# Substitutions in an antibody Fv against a Spirosoma telluris protein

The target is a gliding motility-associated C-terminal domain-containing protein from Spirosoma telluris, possibly just one domain of it.

Target sequence: MLNLCEPRVNVPDAFTPNNDGVNDVLQIFTAYISDYEFRIYNRWGEVIFASDNPEQKWDGTYHGSTYPSMLYPYIITYKSESFPERSRVVKRGSVLLIR

Starting Fv: VH: EVQLVESGGGLVKPGGSLKLSCAASGFTFSDYRMSWVRQTPEKRLEWVAMISYLGDLKYYPDSVKGRFTISRDNAKNTLYLQMSSLRSEDTAMYYCARNYNYSGFAYWGQGTLVTVSA VL: DIQMTQSPASQSASLGESVTITCLASQTINDNLAWYQQKPGKSPQLLIYAASNLFDGVPSRFSGSGSGTKFSFKISSLQAEDFVSYYCQQGRERPITFGGGTKLEIK

Here is the predicted structure of the unmutated complex.
């Protein structure tokens, strides 16, 4: 049985902010979600990117400084658009920045 | 049933400080982002603060940034707005609002009045 | 910042008529637009979200349409309780901004 209203979030495994026009930004893909929050952390636990808009992309910088090639942990949270009674979803993962 | 009840408004002189509270009930408070929205005497609505469900991300328009601090206590189901360096243009009815799906505010409290006057 | 231009600022109409209120956004907000009703002495109440979706419990005489930068809100068959104030609000990006409001008055 297909449920067409289930929330979906896809975080790419990697991106390449090397200014070649391909995968230069981290784009999150979403469907049927609301109340979205996305946080990327550095190795000291500091938030280096935060957004509540899935269309806002990360270019691998923080306060004008570029970040090196490595694996960056993230937390992404959201609520279901269609089923507001459900608890907030929390997903953890890592994204590889390649220069 | 979702209920939001603001308190802490009053009369304060310019340069003064005031802390607003909003008691929440009827829903799992820690699952939701929360906002403060104010309405001026001219009836204009202005968003003034938003806080993430954990309380670690806070957002403000330039008009209040550096003067207002939003916070929450998820164990007490309470939202706060600490206001400092108050100005006459901060005079307004202050509403606690729960963020809703699709960037709206489905639930609002009754408001608490803040008057900033010499 | 995204500015919301709501028109008209006031509107007179008779019972049973229909009225349309518009909001223009200074840049695209896709469908991230809400409409609110505010009765005197009360807080705003959500009527329409995502430009066109009726919030639970809102009568079907209220409707919304539009996307991008132009949005319309319509009340069909006006009833006595509808002669109050209405606001639009964009939620595409912070700062979250509201239209200036429309006061609907009975002729």
């Amino acid at each position: 049985m297909l449920n067409l209203c289930e929330p979906r979030v896809n975080v790419p495994d990697a991106f390449t902010p090397n200014n070649d026009g391909v995968n230069d930004v981290l784009q999150i893909f979403t469907a049927y979600i609301s109340d979205y929050e996305f946080r990327i952390y550095n190795r000291w636990g500091e938030v280096i990117f935060a957004s509540d808009n899935p269309e806002q992309k990360w270019d691998g910088t923080y306060h004008g400084s570029t970040y090196p090639s490595m694996l960056y942990p993230y937390i992404i949270t959201y609520k279901s658009e269609s089923f507001p009674e459900r608890s907030r979803v929390v997903k953890r993962g890592s994204v590889l920045l390649i220069r | 049933e979702v209920q939001l009840v603001e308190s802490g408004g009053g009369l304060v002189k310019p340069g003064g400080s005031l802390k607003l509270s909003c008691a929440a009930s009827g829903f799992t408070f820690s699952d939701y982002r929360m906002s403060w929205v104010r309405q001026t005497p001219e009836k204009r609505l202005e968003w003034v603060a938003m806080i993430s469900y954990l309380g670690d991300l806070k957002y403000y328009p330039d008009s209040v940034k550096g003067r207002f601090t939003i916070s929450r206590d998820n164990a007490k189901n309470t939202l706060y707005l600490q206001m400092s360096s108050l100005r006459s243009e901060d005079t307004a009815m202050y509403y606690c609002a729960r963020n809703y799906n699709y960037s709206g505010f489905a639930y609002w409290g009754q408001g608490t009045l803040v008057t900033v006057s010499a | 910042d995204i500015q919301m231009t709501q028109s008209p600022a006031s509107q007179s109409a008779s019972l049973g008529e229909s009225v349309t209120i518009t909001c223009l956004a200074s840049q695209t907000i896709n469908d991230n637009l809400a409409w609110y009703q505010q009765k005197p002495g009360k807080s705003p109440q959500l009527l329409i979200y995502a430009a066109s979706n009726l919030f639970d419990g809102v009568p079907s005489r209220f409707s919304g349409s539009g996307s991008g930068t132009k949005f319309s809100f319509k009340i069909s068959s006006l009833q006595a309780e509808d002669f109050v104030s209405y606001y639009c609000q964009q939620g595409r990006e912070r700062p979250i901004t509201f239209g200036g409001g429309t006061k609907l008055e009975i002729k």

The site spans strands and loops rich in charge: acidic Asp35, Glu37 and Asp52, and basic Arg39, Lys79 and Arg88. Antibody residues are marked heavy or light and numbered sequentially along each chain; unmarked residues are the target's.

All structures and binding effects here are model predictions, not experimental findings. Each trial is compared with the parent sequence, the best design up to that point.

## Trial 1: heavy glycine 104 to isoleucine, light glycine 91 to serine

Is this variant predicted to bind better, worse or the same?

Result: The same. These CDR-H3 and CDR-L3 positions make no steady target contact before or after. Heavy Asp31 loses its salt bridge to Lys79, at no apparent cost. The parent stays.

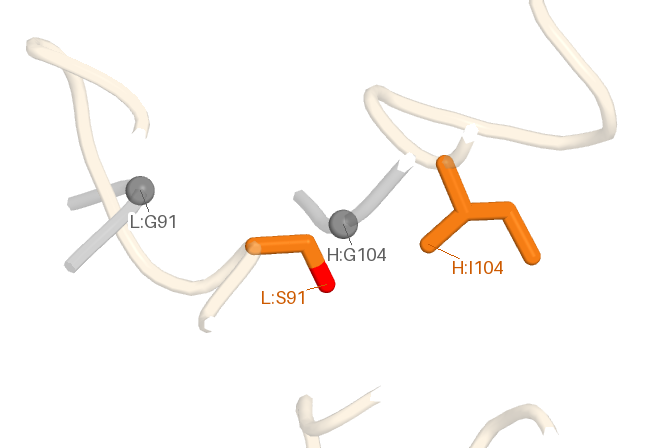
Heavy Ile104 and light Ser91, with old side chains gray and new ones orange; target residues, blue in close-ups, are too distant to appear. Each close-up shows one of several predicted models, with close polar atoms joined by dashes; some don't hold up in repeat predictions, and the text doesn't count them.

## Trial 2: heavy aspartate 31 to lysine, heavy tyrosine 32 to arginine

If we introduce these substitutions, should we expect improvement?

Result: No, expect a decline. In the parent's CDR-H1, heavy Asp31 pairs with Lys79 and heavy Tyr32 rests against it. The variant has no reliable pose, perhaps because the new positive charges repel Lys79 and Arg88.

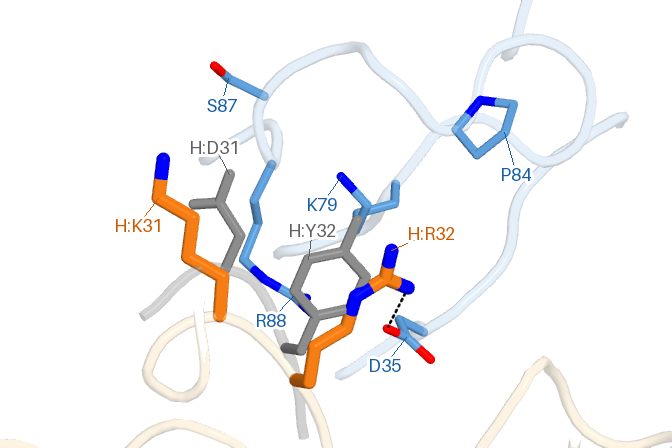
Heavy Lys31 and Arg32 with target Lys79, Pro84 and Arg88.

## Trial 3: heavy arginine 33 to glutamate, heavy leucine 57 to tyrosine

Would you call the modelled binder stronger or weaker?

Result: Weaker, with uncertain placement. Heavy Arg33 forms salt bridges with Asp35 and Asp52, which glutamate would likely repel. Tyrosine may also crowd Arg39 and Ala50, where heavy Leu57 of CDR-H2 sits.

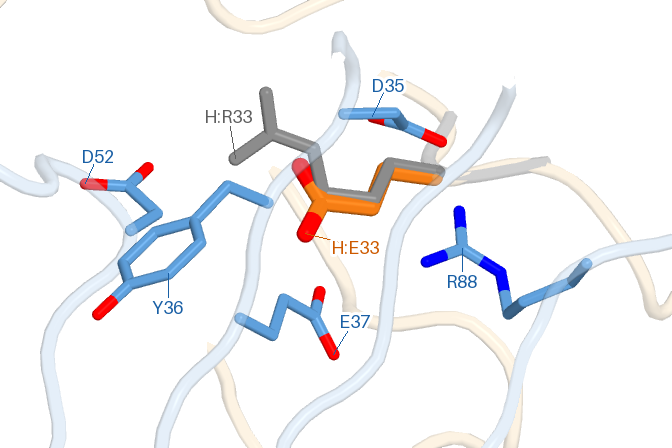
Heavy Glu33, overlaid on the parent's pose, with target Asp35, Glu37 and Asp52.

## Trial 4: heavy tyrosine 32 to serine, heavy serine 52 to arginine

Does predicted binding improve with this pair?

Result: No, it worsens, and no dependable pose emerges. Serine removes the ring lying against Lys79. Heavy Ser52 in CDR-H2 only grazes Glu37 and Arg39, and arginine there may be too bulky or repel Arg39.

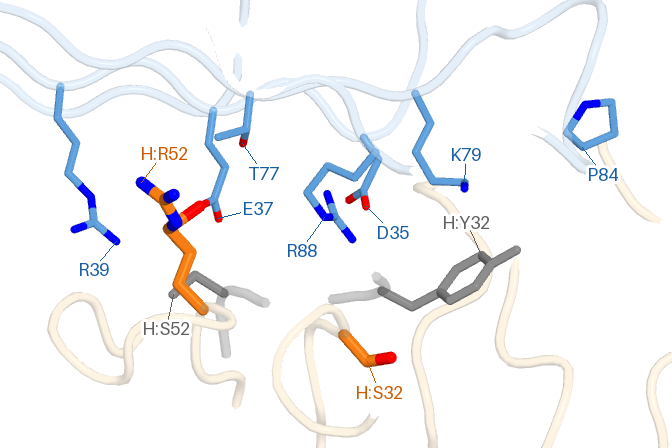
Heavy Ser32 and Arg52 with target Glu37, Arg39 and Lys79.

## Trial 5: heavy tyrosine 53 to phenylalanine, light glycine 91 to alanine

Is the computed binding better, worse or unchanged?

Result: About unchanged, so the parent stays. Heavy Phe53 in CDR-H2 packs against Glu37, Thr77 and Arg88 as tyrosine does, suggesting the hydroxyl is dispensable here. Light Ala91 makes no steady contact, and heavy Tyr32 loses its hydrogen bond to Pro84's backbone.

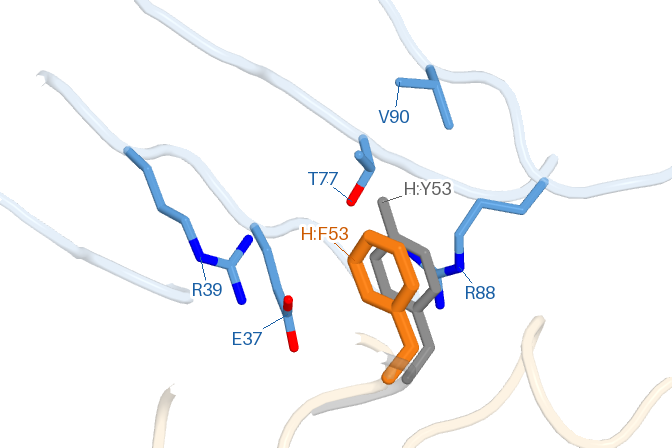
Heavy Phe53 with target Glu37, Thr77 and Arg88.

## Trial 6: heavy tyrosine 53 to phenylalanine, light arginine 94 to glycine

Should we expect these substitutions to help?

Result: No, expect weaker binding and an unsettled pose. Since heavy Phe53 is tolerated in trial 5, suspicion falls on light Gly94 in CDR-L3, which cannot replace arginine's salt bridge to Asp52.

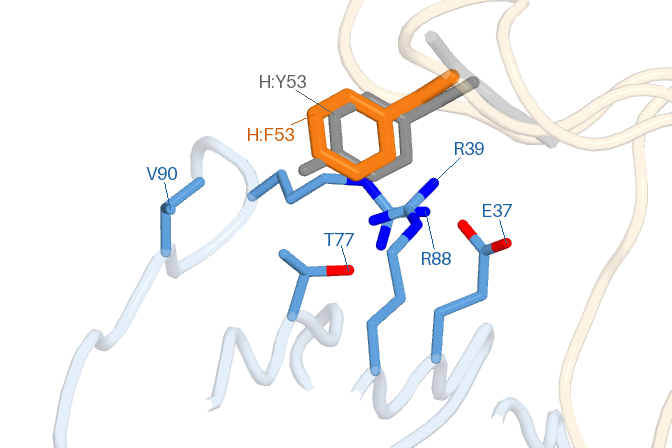
Heavy Phe53 with target Glu37, Arg39, Thr77 and Arg88.

## Trial 7: heavy arginine 33 to tryptophan, heavy aspartate 56 to glutamate

Is this a stronger or weaker binder in the model?

Result: Weaker, with no trustworthy pose. Tryptophan offers Asp35 and Asp52 bulk without a complementary charge. Heavy Glu56 in CDR-H2 keeps the charge that pairs with Arg39, though its extra length may disturb that pairing.

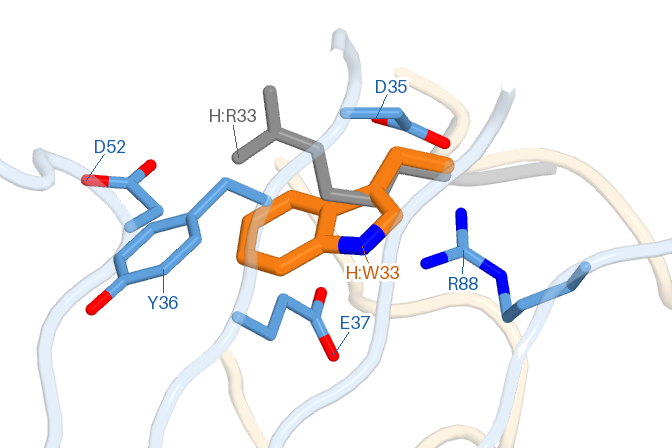
Heavy Trp33, overlaid on the parent's pose, with target Asp35, Glu37 and Asp52.

## Trial 8: heavy aspartate 31 to glutamine, heavy tyrosine 53 to glutamine

Is this variant predicted to bind better?

Result: No, worse, and its placement is unclear. It gives up both the negative charge facing Lys79 and the ring covering Glu37, Thr77 and Arg88. Either loss could be responsible.

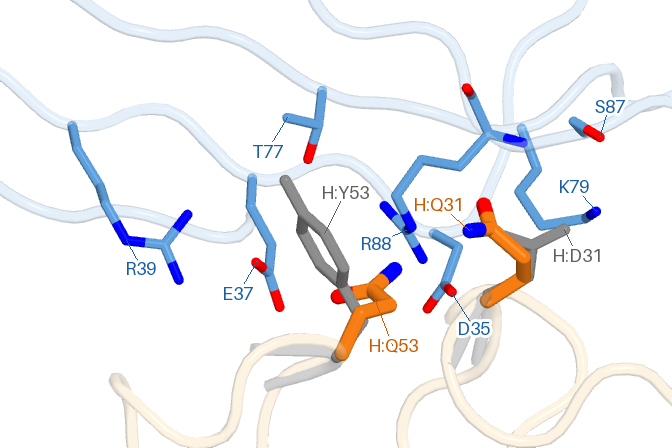
Heavy Gln31 and Gln53, overlaid on the parent's pose, with target Glu37, Thr77, Lys79 and Arg88.

## Trial 9: heavy tyrosine 32 to phenylalanine, heavy tyrosine 53 to methionine

Is predicted binding better, worse or the same?

Result: About the same, so the parent stays. The pose shifts: heavy Phe32 loses steady contact, heavy Met53 keeps only Thr77, and salt bridges to Lys79 and Glu55 disappear. New packing, of heavy Leu54 against Arg39 and heavy Tyr59 against Asp52, may compensate.

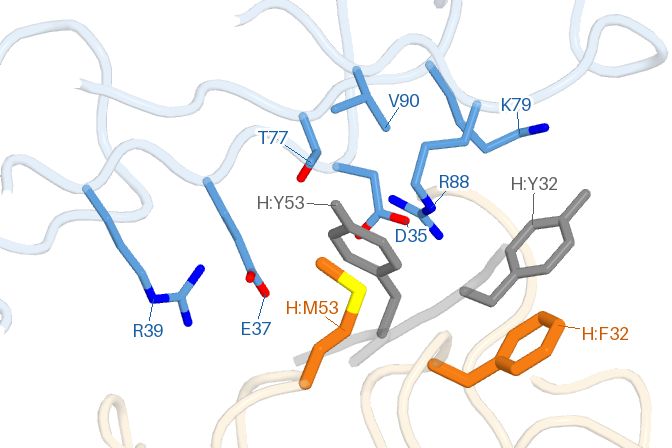
Heavy Phe32 and Met53 with target Glu37, Thr77, Lys79 and Arg88.

## Trial 10: heavy arginine 33 to histidine, light arginine 94 to tyrosine

If we make these changes, should we expect a gain?

Result: No, expect a decline, with no well-defined pose. Both arginines pair with Asp52. Histidine is shorter and mostly neutral, and tyrosine is uncharged, so this acidic patch probably goes without partners.

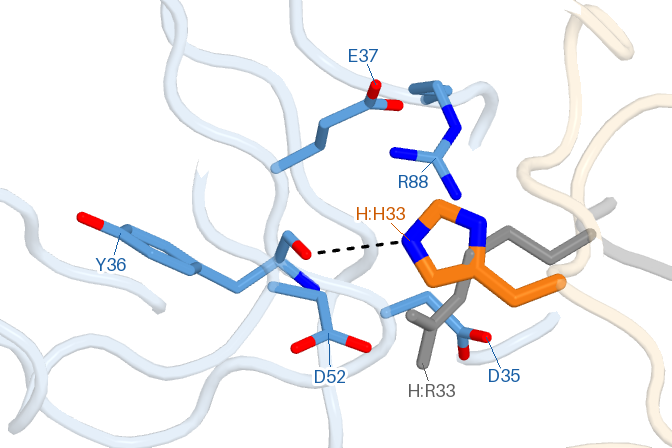
Heavy His33 with target Asp35, Glu37 and Asp52.

## Trial 11: heavy serine 30 to aspartate, heavy leucine 57 to methionine

Would you call the predicted binding stronger or weaker?

Result: Much stronger, and this becomes the parent sequence. Heavy Ser30 in CDR-H1 makes no steady contact, whereas aspartate gives Arg88 a salt bridge and a backbone hydrogen bond. Flexible heavy Met57 packs against Glu37 and Arg39, where leucine meets Arg39 and Ala50.

Heavy Asp31 also rearranges, trading its Lys79 salt bridge for hydrogen bonds to Lys79 and Ser87. The new charge pair is a plausible cause, but neither substitution is tested alone.

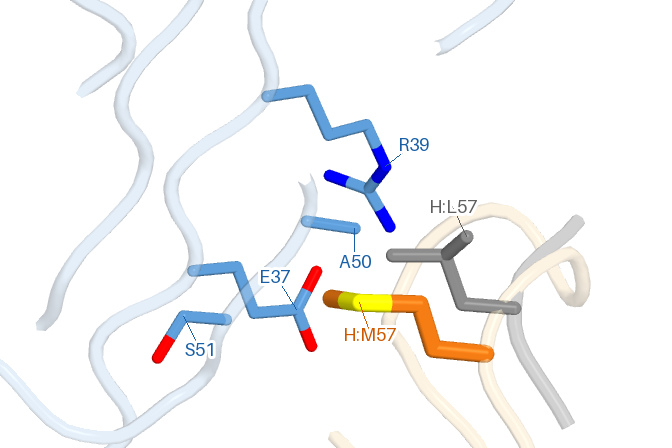
Heavy Met57 with target Glu37, Arg39, Ala50 and Ser51.

## Trial 12: heavy tyrosine 32 to phenylalanine, heavy tyrosine 100 to threonine

Does the modelled antibody bind better with this pair?

Result: No, far worse. Heavy Phe32 only brushes Lys79, and heavy Thr100 in CDR-H3 loses the ring's packing against Pro84. Heavy Asp31 loses bonds to Lys79 and Arg88. Heavy Phe32 is tolerated in trial 9, which points toward position 100, although the parent and pose differ there.

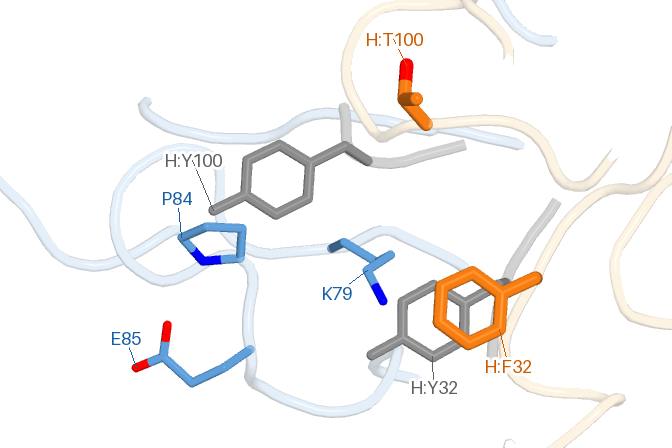
Heavy Phe32 and Thr100 with target Lys79, Pro84 and Glu85.

## Trial 13: heavy aspartate 31 to proline, heavy aspartate 56 to glycine

Is the prediction better, worse or the same?

Result: Far worse, with no reliable pose. These substitutions remove the carboxylates paired with Arg88 and Arg39. Proline also lacks a backbone NH and may distort CDR-H1, where heavy Asp31 bonds to Lys79 and Ser87.

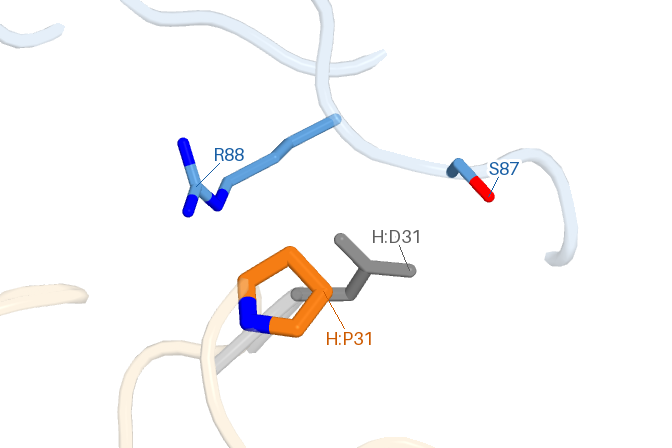
Heavy Pro31, overlaid on the parent's pose, with target Ser87 and Arg88.

## Trial 14: heavy asparagine 101 to leucine, light asparagine 32 to arginine

If we introduce this pair, should we expect improvement?

Result: Yes, improvement is expected, and both substitutions carry forward. Heavy Asn101 in CDR-H3 only skims the target, while leucine packs against Glu81 and Pro84, whose ring suits a nonpolar neighbor. Heavy Tyr102 moves its hydrogen bond from Asp52's backbone to Glu81. Light position 32 in CDR-L1 makes no steady contact either way, so contacts reveal no role for it.

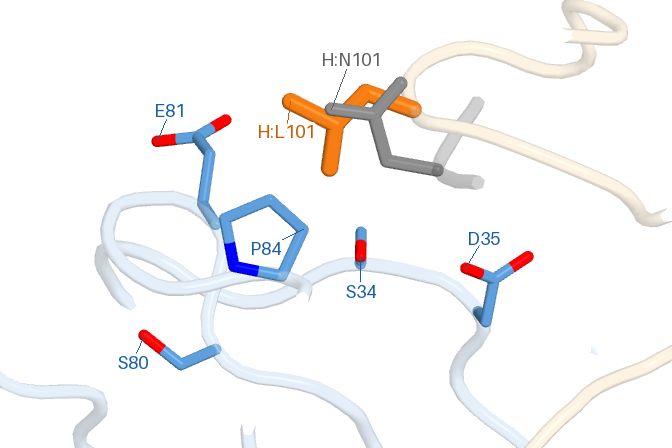
Heavy Leu101 with target Ser34, Asp35, Glu81 and Pro84.

## Trial 15: heavy methionine 57 to leucine, heavy leucine 101 to asparagine

Is the computed binding stronger or weaker?

Result: Weaker, so the parent stays. Heavy Leu57 keeps Arg39 but loses methionine's contact with Glu37 and Ser51. Heavy Asn101 leaves Glu81 and Pro84 for Ser34, and heavy Tyr102 releases Glu81. Light Arg32 is still present, so at least one of the replaced side chains appears to matter.

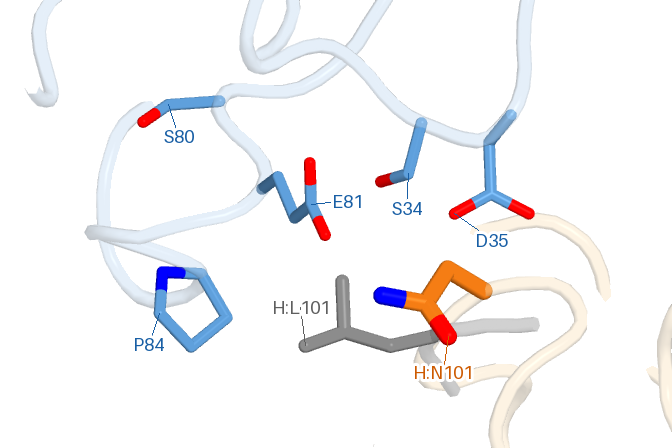
Heavy Asn101 with target Ser34, Glu81 and Pro84.

## Trial 16: heavy leucine 54 to glutamate, heavy tyrosine 102 to aspartate

Is binding predicted to improve with these substitutions?

Result: Yes, it is better, and this becomes the parent sequence. Heavy Leu54 in CDR-H2 hardly reaches Arg88, but glutamate forms a salt bridge with it. Heavy Asp102 in CDR-H3 gives up tyrosine's hold on Glu81, instead packing against Ser34 and making backbone hydrogen bonds with Asp35. Those gains seem to outweigh its like charge beside Asp35, though the credit cannot be divided between the substitutions.

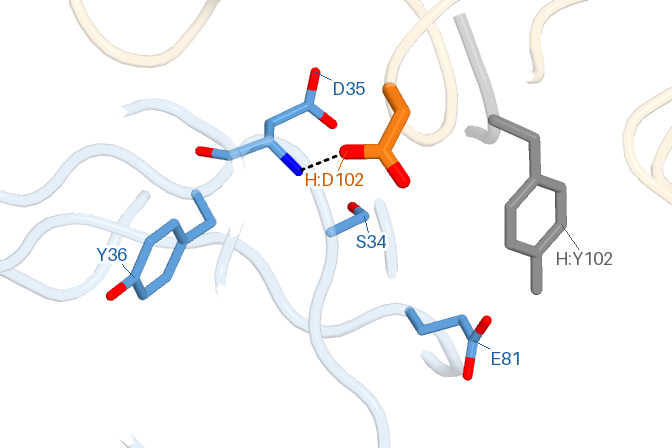
Heavy Asp102 with target Ser34, Asp35 and Glu81.

## Trial 17: heavy aspartate 31 to proline, heavy tyrosine 107 to glutamine

Is this variant predicted to be better, worse or the same?

Result: Far worse. Of aspartate's network with Lys79, Ser87 and Arg88, heavy Pro31 keeps only a backbone hydrogen bond to Arg88. Heavy Asp30 loses Arg88, and heavy Tyr32 loses Lys79. Heavy Tyr107 in CDR-H3 merely grazes Glu85 and glutamine makes no steady contact, so proline is the likelier cause.

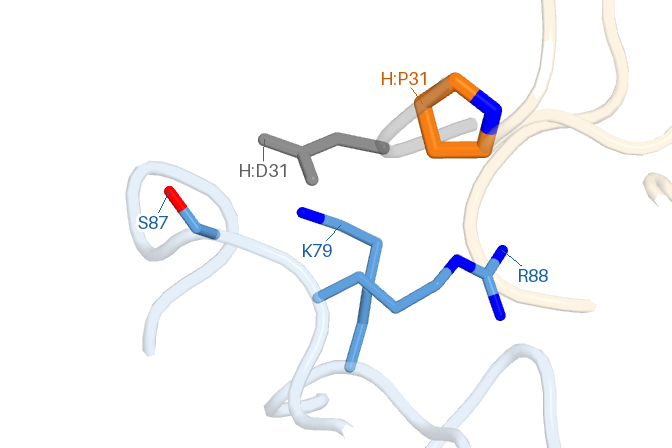
Heavy Pro31 with target Lys79, Ser87 and Arg88.

## What this target wants from a binder

The best design is that of trial 16, with a confidently modelled interface and far better predicted binding than the start. It carries heavy Asp30, Glu54, Met57, Leu101 and Asp102, plus light Arg32.

Final Fv: VH: EVQLVESGGGLVKPGGSLKLSCAASGFTFDDYRMSWVRQTPEKRLEWVAMISYEGDMKYYPDSVKGRFTISRDNAKNTLYLQMSSLRSEDTAMYYCARNYLDSGFAYWGQGTLVTVSA VL: DIQMTQSPASQSASLGESVTITCLASQTINDRLAWYQQKPGKSPQLLIYAASNLFDGVPSRFSGSGSGTKFSFKISSLQAEDFVSYYCQQGRERPITFGGGTKLEIK

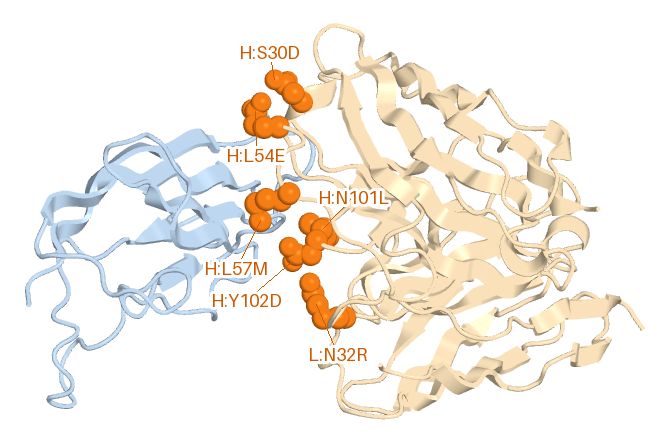
The final complex, with the target pale blue, the antibody pale orange and side chains that differ from the start as orange spheres.

The predictions favor matching the target's charges patch by patch. Acidic heavy Asp30, Asp31 and Glu54 surround Arg88, and heavy Asp56 pairs with Arg39. Basic heavy Arg33 meets Asp35 and Asp52, light Arg94 joins it at Asp52, and heavy Arg98 pairs with Glu85.

They also favor close packing between those charges: heavy Tyr32 against Lys79, heavy Tyr100 against Pro84, heavy Leu101 against Glu81 and heavy Met57 against Ala50 and Ser51. Heavy position 53, over Thr77, suits a ring or a sizeable nonpolar side chain, while heavy Asp102 supplies backbone hydrogen bonding at Asp35.

On the evidence of these paired substitutions, the predictions argue against proline at heavy 31, positive charge at heavy 31 and 32, small side chains at heavy 32 or 100, and replacing heavy Arg33 or light Arg94.